Q: The target is a cytochrome c domain-containing protein from Betaproteobacteria, and the binder is an 83-residue minibinder.

Target: MCATCHGEGGNSRTAGIPSVAGQPKTFLETQLILFREGLRVSPPMQPVTKGLSDREISLLAESFAASPVRVEPAEADPALEKRGREVARKLRCGTCHLPDFRGHAQIPRLAGQREEYLVDAMTALRDKRRSGADTIMSGVLHGVSDADIGAMAHFLSRLR

Starting design: SDEEMSEEDRQLDIELLERYYRQQIEYLEQLLKEVERRLKEVEKNGGDPARERRDKRQRKALKRIIRQWKKNFKETLREFRRQ

A model of the two together, with the target as the first chain:
């Protein structure tokens, strides 16, 4: 059921739908609980999670956290990757997401995430269109250009 | 040395991480206060039973999530300071 949208093993092949493979278990558990309880709104995710027990959520989170991340071979622009790496360093993204950008605990993995999803998420955070407690992330992204967001998404999506 | 993170940079990273965790926990606690306020209102004045059940589930979920965030905060800071 999850594979219909998030792909086999949680590796999305659909633009705009995030991969969940390799995400920290605690992050996945928290997000699934938030969707189930209506504390995070998502019309596709809330019905799917509504019937899940705490045990089922924990098992799903553990399974996806252990799933291998598959970074599809894609044409890369080396200049854009370099720009994205430099912007991410300047903004200190590796402090919370770790230097390898794999995340930990409640802080999500960015490495290998869908490029379009990263653009959409960072743009929404910068523009404060995403509900929740991401005040620090909105502040970090404040004033960051669309071009720099795009460069970061290009860089991060191709990390393993 | 220059190949290692400077003590100033390390201290800034610790402070940023600590501030992030505290803000996330504070936000979750504000959500919990809001849910608890709604439950008090229903206790005093009555209300829709389905909404009350949802609020009770949200309270339980938020308490669990906050407890986990606080635990992970302590563990993460301990590990980061050991480096």
């Amino acid at each position: 059921m999850c594979a219909t949208c998030h792909g086999e093993g949680g590796n999305s092949r659909t633009a705009g739908i995030p991969s969940v493979a390799g995400q920290p278990k605690t992050f996945l558990e928290t997000q699934l609980i938030l969707f189930r309880e209506g504390l995070r709104v998502s019309p596709p995710m809330q019905p799917v999670t509504k019937g899940l027990s705490d045990r089922e959520i924990s098992l799903l989170a553990e399974s996806f956290a252990a799933s291998p991340v598959r970074v599809e071979p894609a044409e890369a622009d080396p200049a854009l990757e370099k720009r994205g790496r430099e912007v991410a360093r300047k903004l200190r993204c590796g402090t919370c997401h770790l230097p390898d950008f794999r995340g930990h605990a409640q802080i999500p993995r960015l490495a290998g995430q869908r490029e379009e999803y990263l653009v959409d998420a960072m743009t929404a955070l910068r523009d404060k269109r995403r509900s929740g407690a991401d005040t620090i992330m909105s502040g970090v992204l404040h004033g960051v250009s669309d071009a720099d967001i795009g460069a970061m998404a290009h860089f991060l999506s191709r990390l393993r | 040395s220059d190949e290692e993170m400077s003590e100033e940079d390390r201290q800034l990273d610790i402070e940023l991480l600590e501030r992030y965790y505290r803000q996330q926990i504070e936000y979750l606690e504000q959500l919990l206060k809001e849910v608890e306020r709604r439950l008090k209102e229903v206790e005093k004045n009555g209300g829709d039973p389905a909404r009350e059940r949802r609020d009770k589930r949200q309270r339980k979920a938020l308490k669990r999530i906050i407890r986990q965030w606080k635990k992970n905060f302590k563990e993460t800071l301990r590990e980061f300071r050991r480096q």

How does the design sit?

A: Its first helix runs along the target's Arg92, Thr95, Cys96, Ile107, Ala133 and Ile136. Its second covers the target's Thr30, Ile33, Leu34 and Leu39, pairs with Glu37 and Asp54, and reaches the loop around Gln106. All structures here are generated by a model, and the effects on binding are predicted from them, not measured.

Q: What do L17V, R57N and I65M do in the first trial?

A: The binder's Leu17 rests on target Cys96, Arg57 forms a salt bridge with target Glu37, and Ile65 covers target Thr30, Ile33 and Leu34. The trio is expected to reduce affinity, so the start remains the working design. Val17 and Asn57 hardly reach their partners and Met65 leaves target Thr30; any of these losses could matter.

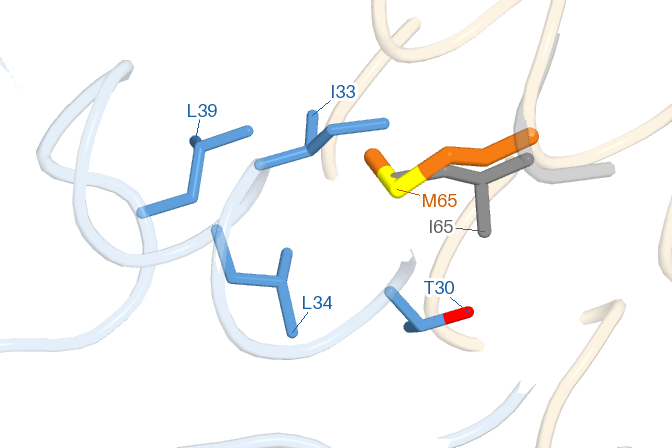
I65M is shown with the old side chain gray, the new one orange, and target Thr30, Ile33, Leu34 and Leu39 blue. In every panel, a dashed line is a polar contact in that particular model; the description keeps to bonds found in a majority of the models.

Q: And L17F with R54Q?

A: Leu17 meets target Cys96, while the binder's Arg54 only grazes target Glu37. Predicted affinity holds level, and neither mutation is kept. Gln54 stays peripheral, Phe17 merely brushes target Cys96, and Ile65 loses target Ile33. The larger ring apparently adds nothing.

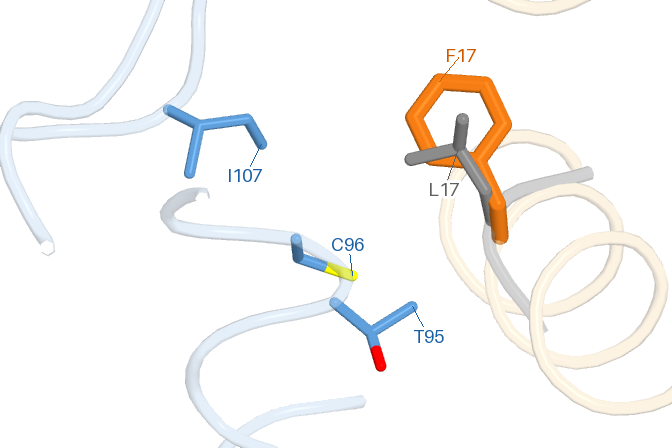
L17F appears with target Thr95, Cys96 and Ile107.

Q: What about I65W alone?

A: Ile65 sits against the target helix bearing Thr30, Ile33 and Leu34. Tryptophan comes out far behind in the prediction. No reliable placement of the binder emerges, so crowding by the bulky ring is only a guess.

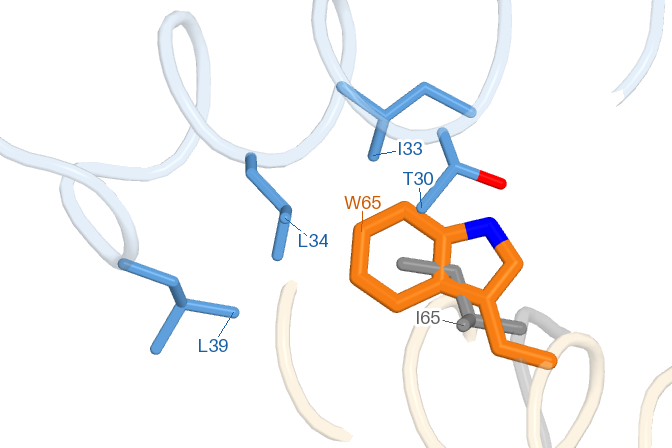
I65W is drawn with target Thr30, Ile33 and Leu34.

Q: How does R19E fare?

A: Arg19, in the first helix, lies against target Ile136. Expected affinity is about unchanged, and arginine stays. Glutamate makes the same contact, suggesting that charge matters little here, although the binder's Asn72 stops packing against target Gln106.

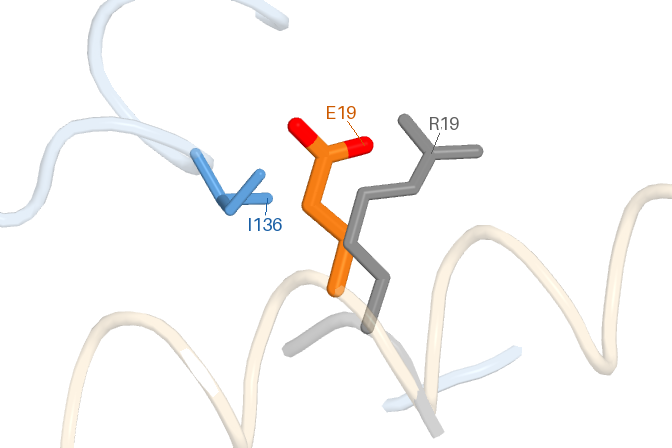
R19E is shown beside target Ile136.

Q: What happens with Q58H and W69L?

A: Gln58 hydrogen-bonds to the backbone of target Glu37 and touches target Leu39; Trp69 leans on target Gln106. The pair is expected to reduce affinity. His58 keeps the backbone bond but trades Leu39 for more contact with Glu37, while Leu69 still meets Gln106. Either that trade or the smaller side chain at 69 may be responsible.

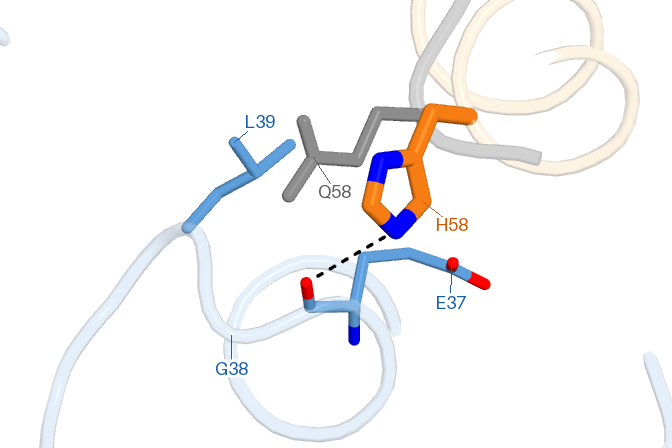
Q58H appears with target Glu37, Gly38 and Leu39.

Q: And Q23G?

A: Gln23, in the first helix, rests on target Ile136. Glycine comes out ahead in the prediction and enters the working design. It scarcely reaches Ile136 and usually destabilizes helices, so neither the contacts nor general chemistry explain the gain.

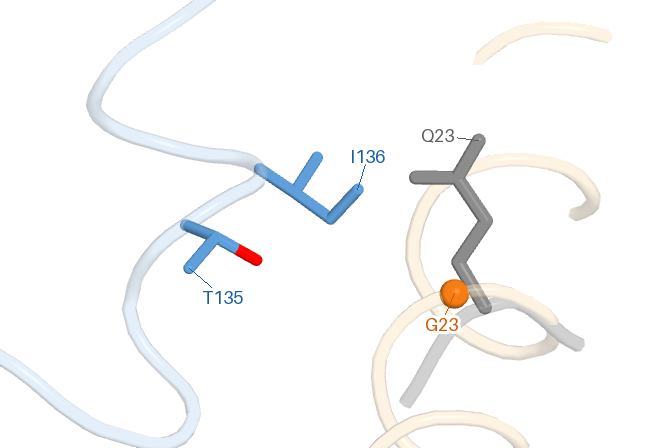
Q23G is drawn with target Thr135 and Ile136.

Q: What do D9V and L16I do?

A: In the working design, Asp9 forms a salt bridge with target Arg92, and Leu16 skims target Arg92 and Thr95. The prediction puts this trial behind. Ile16 packs against both, but Val9 cannot pair with a charge, and that loss probably outweighs the packing.

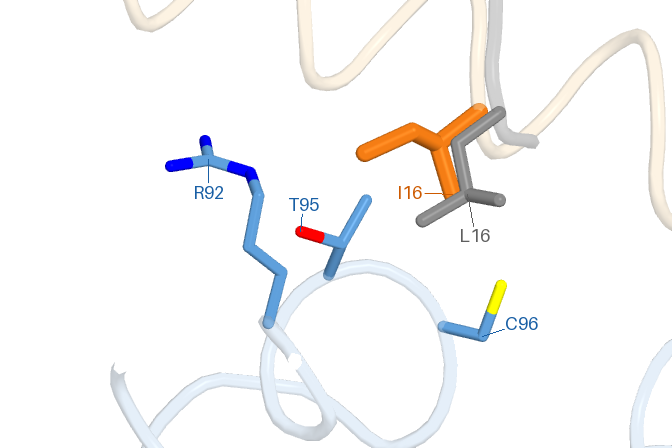
L16I is shown with target Arg92, Thr95 and Cys96.

Q: How about Y21H?

A: Tyr21 contacts the target's loop residue Ile107. No real change in affinity is expected, and tyrosine stays. His21 has no lasting target contact, so this interaction seems dispensable.

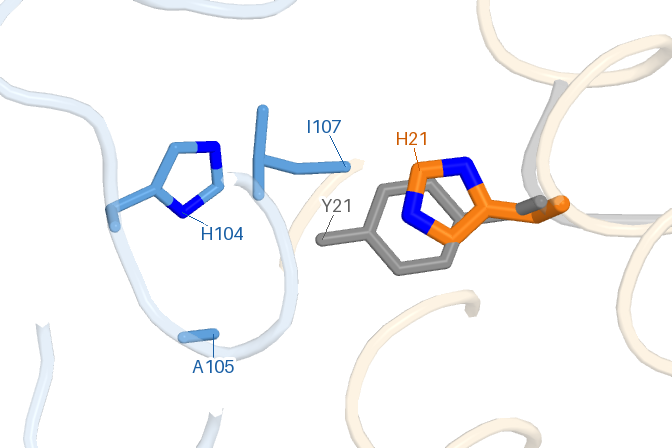
Y21H appears with target His104, Ala105 and Ile107.

Q: And R57M with L62T?

A: Arg57 pairs with target Glu37, and Leu62 lies on target Leu39. These mutations are expected to reduce affinity. Both contacts fade, even as the binder's Leu31 picks up Leu39 and its Gln58 packs against Glu37. Losing the charge pair, the hydrophobic contact or both is the likely cost.

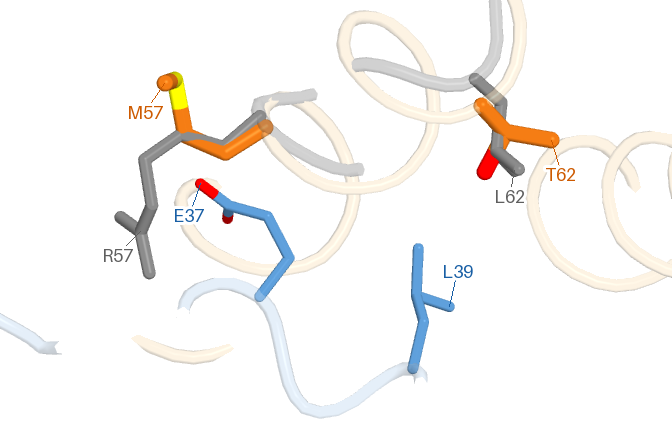
R57M and L62T are drawn with target Glu37 and Leu39.

Q: What comes of D2Y, L17K and Q24Y?

A: Asp2, in a binder loop, has no stable partner. Leu17 touches target Cys96, and Gln24 packs against target Ala133 and bonds to its backbone. The set comes out behind in the prediction. Tyr2 stays free, Lys17 shifts to target Thr95 and bonds to its backbone, and Tyr24 keeps only the packing. Asn72 also loses target Ala105, so no single cause stands out.

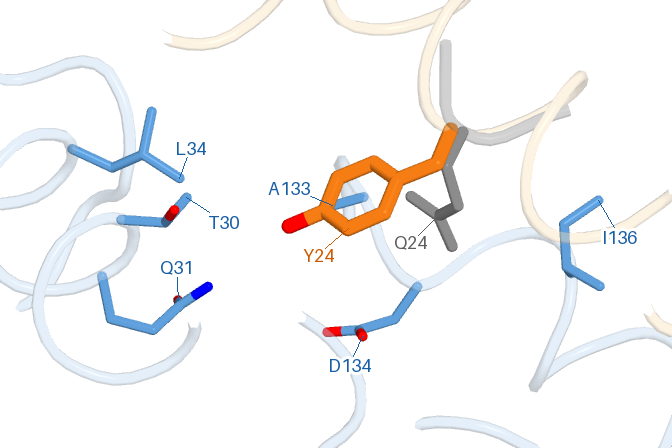
Q24Y is shown with target Leu34, Ala133, Asp134 and Ile136.

Q: What about G23M, R57N and Q58H?

A: Gly23 is just within reach of target Ile136, Arg57 and Gln58 hold target Glu37, and Gln58 also meets target Leu39. Together the mutations are expected to reduce affinity sharply. There is no dependable bound structure to interpret, though R57N and Q58H each appear in an earlier setback.

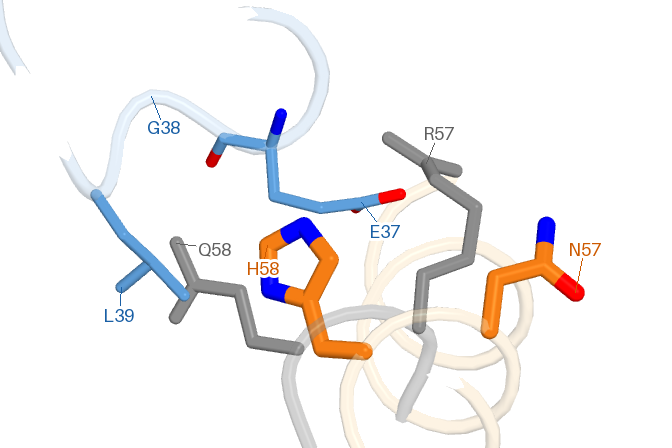
Q58H and R57N appear with target Glu37, Gly38 and Leu39.

Q: How do R64Y and W69Y fare?

A: Arg64 forms a salt bridge with target Asp54, and Trp69 both touches and hydrogen-bonds to target Gln106. This pair is expected to enhance affinity and joins the working design. Tyr64 settles on target Ile33, Tyr69 retains the packing on Gln106, and Tyr20 loses target Cys96. Covering hydrophobic Ile33 may repay the lost salt bridge, but neither mutation is tested alone.

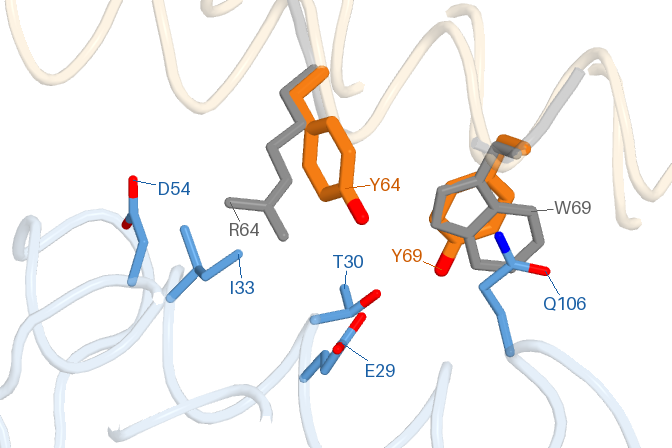
R64Y and W69Y are drawn with target Glu29, Ile33, Asp54 and Gln106.

Q: And D13E, Y21K and Q24L?

A: Asp13 pairs with target Arg92 and hydrogen-bonds to target Thr95. Tyr21 and Gln24 now only skim the target, near Ile107 and Ala133 respectively. The prediction leaves this trial far behind. Glu13 touches Thr95 but loses both polar links, Lys21 and Leu24 make little contact, and Leu16 leaves Thr95. Tyr20 and Tyr69 gain target Cys96 and Thr30. Glutamate may be too long for aspartate's arrangement, though the other mutations could contribute.

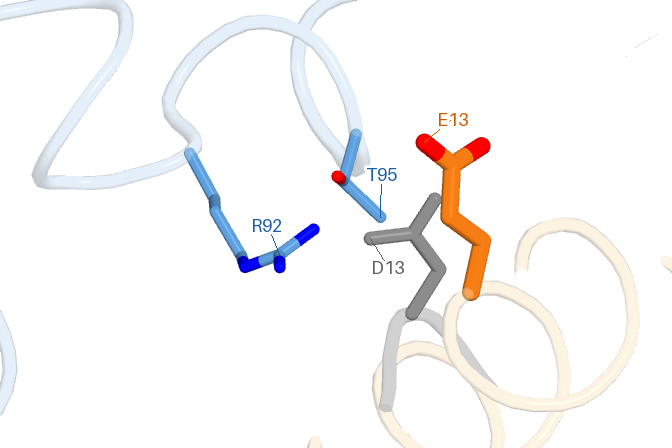
D13E is shown with target Arg92 and Thr95.

Q: What do D2Y, Q24Y and Q68S do?

A: Asp2 is unengaged, Gln24 grazes target Ala133 through Thr135, and Gln68 has a backbone hydrogen bond with target Gln106. The prediction is roughly a tie, so none is kept. Tyr2 finds no partner, Tyr24 rests on Ala133 and Ser68 bonds to Gln106, apparently an even exchange.

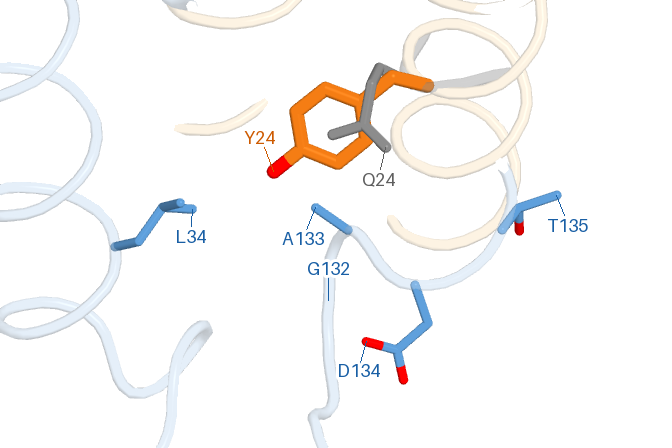
Q24Y appears with target Leu34, Gly132, Ala133 and Asp134.

Q: How about Q58Y alone?

A: Gln58 links the target's Glu37 backbone with its Leu39. A large reduction in affinity is expected. Tyrosine keeps the hydrogen bond but packs against Glu37 instead of Leu39, as histidine does. This suggests that the bond is not enough, and that slender glutamine fits better than a ring.

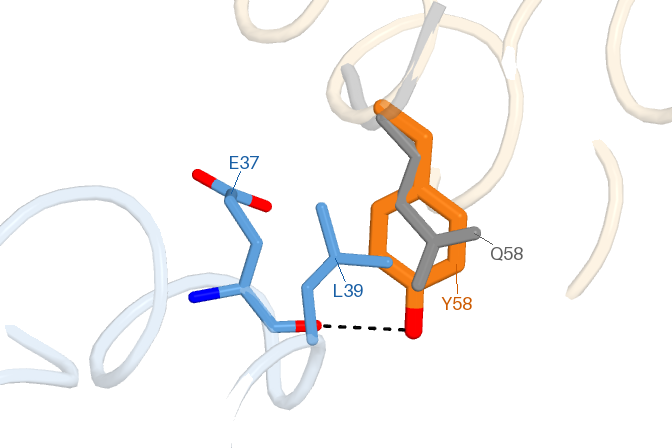
Q58Y is drawn with target Glu37 and Leu39.

Q: And D2Y, Y20I and Q24Y?

A: Tyr20 spans target Ile107 and Ile136, with Asp2 still free and Gln24 loosely near target Ala133. Predicted affinity hardly moves, and the working design stands. Ile20 swaps Ile107 for target Cys96, Tyr24 meets Ala133 and Ile136, Leu16 gains target Arg92, and Tyr2 stays free. One hydrophobic arrangement seems to substitute for another.

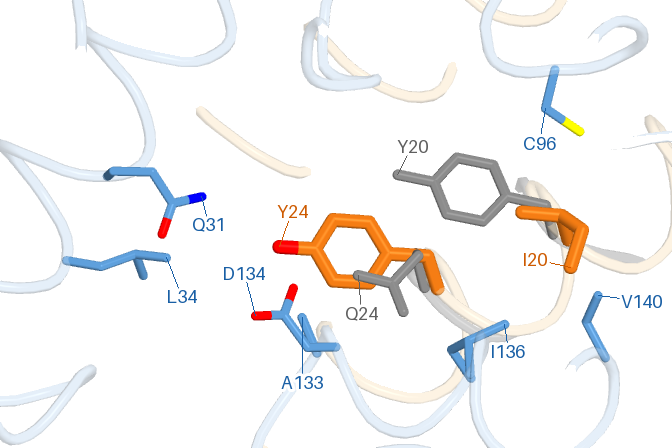
Y20I and Q24Y are shown with target Cys96, Ala133 and Ile136.

Q: What happens with I14E, L28Y and Q68S?

A: Ile14 and Leu28, in the first helix, have no persistent target contact; Gln68 has its backbone bond with target Gln106. The trio comes out ahead in the prediction and is carried forward. Tyr28 reaches target Leu34 and Ala133, Ser68 bonds to Gln106, Glu14 stays clear, and Ile65 loses target Ile33. The longer tyrosine bridging two target segments is a plausible cause, but it is not isolated.

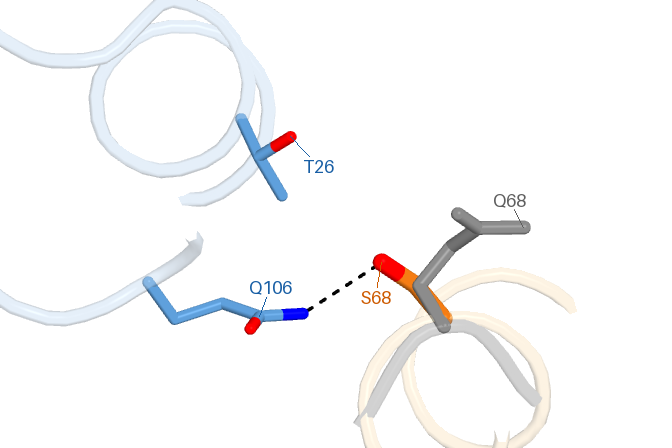
Q68S appears with target Thr26 and Gln106.

Q: What about Y20F and Y64F?

A: Tyr20 lies on target Ile107 and Ile136; Tyr64 covers target Ile33 and now hydrogen-bonds to target Glu29. Expected affinity is much the same, so both tyrosines stay. The phenylalanines preserve the packing, while the Glu29 bond and Asn72's packing on target Gln106 disappear. The rings probably matter more than their hydroxyls.

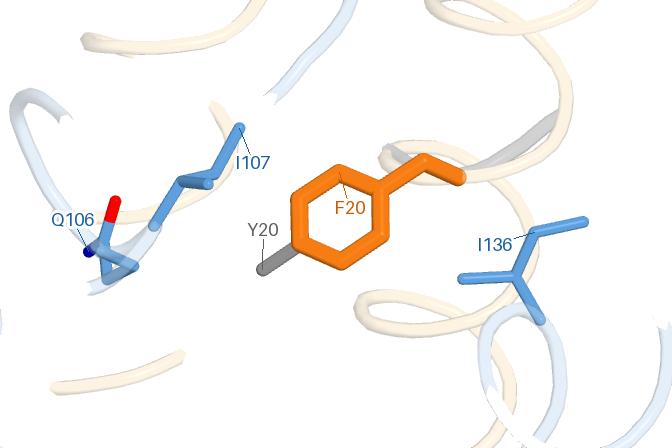
Y20F is drawn with target Gln106, Ile107 and Ile136.

Q: Which design is best overall?

A: The one carrying I14E, Q23G, L28Y, R64Y, Q68S and W69Y. It comes out far ahead of the start in the prediction, with a confidently modelled interface.

Final design: SDEEMSEEDRQLDEELLERYYRGQIEYYEQLLKEVERRLKEVEKNGGDPARERRDKRQRKALKYIIRSYKKNFKETLREFRRQ

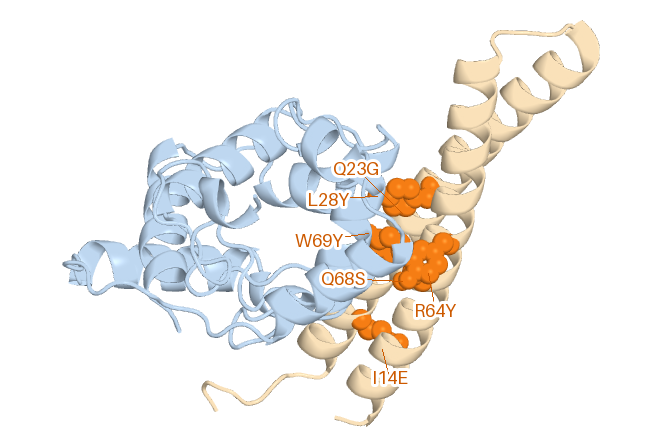
The final complex shows the target pale blue, the binder pale orange, and side chains that differ from the start as orange spheres.

Q: What does this target want from a binder?

A: On the binder's first helix, the predictions favor aspartates at 9 and 13 facing target Arg92, leucine at 17 on target Cys96, and a hydrophobic side chain at 20 on target Ile136. They also favor glycine over glutamine at 23, and tyrosine at 28 reaching target Leu34 and Ala133.

On the second helix, they favor Arg57 and Gln58 at target Glu37, Leu62 on target Leu39, an aromatic ring at 64 over target Ile33, and Ile65 on target Thr30 and Leu34. The binder's Ser68, Tyr69 and Asn72 supply hydrogen bonds and packing around target Gln106.

The clearest things to avoid are tyrosine at 58 and tryptophan at 65. Giving up the salt bridges to target Arg92 or Glu37 also looks costly, though that, like most of these preferences, rests on mutations made together.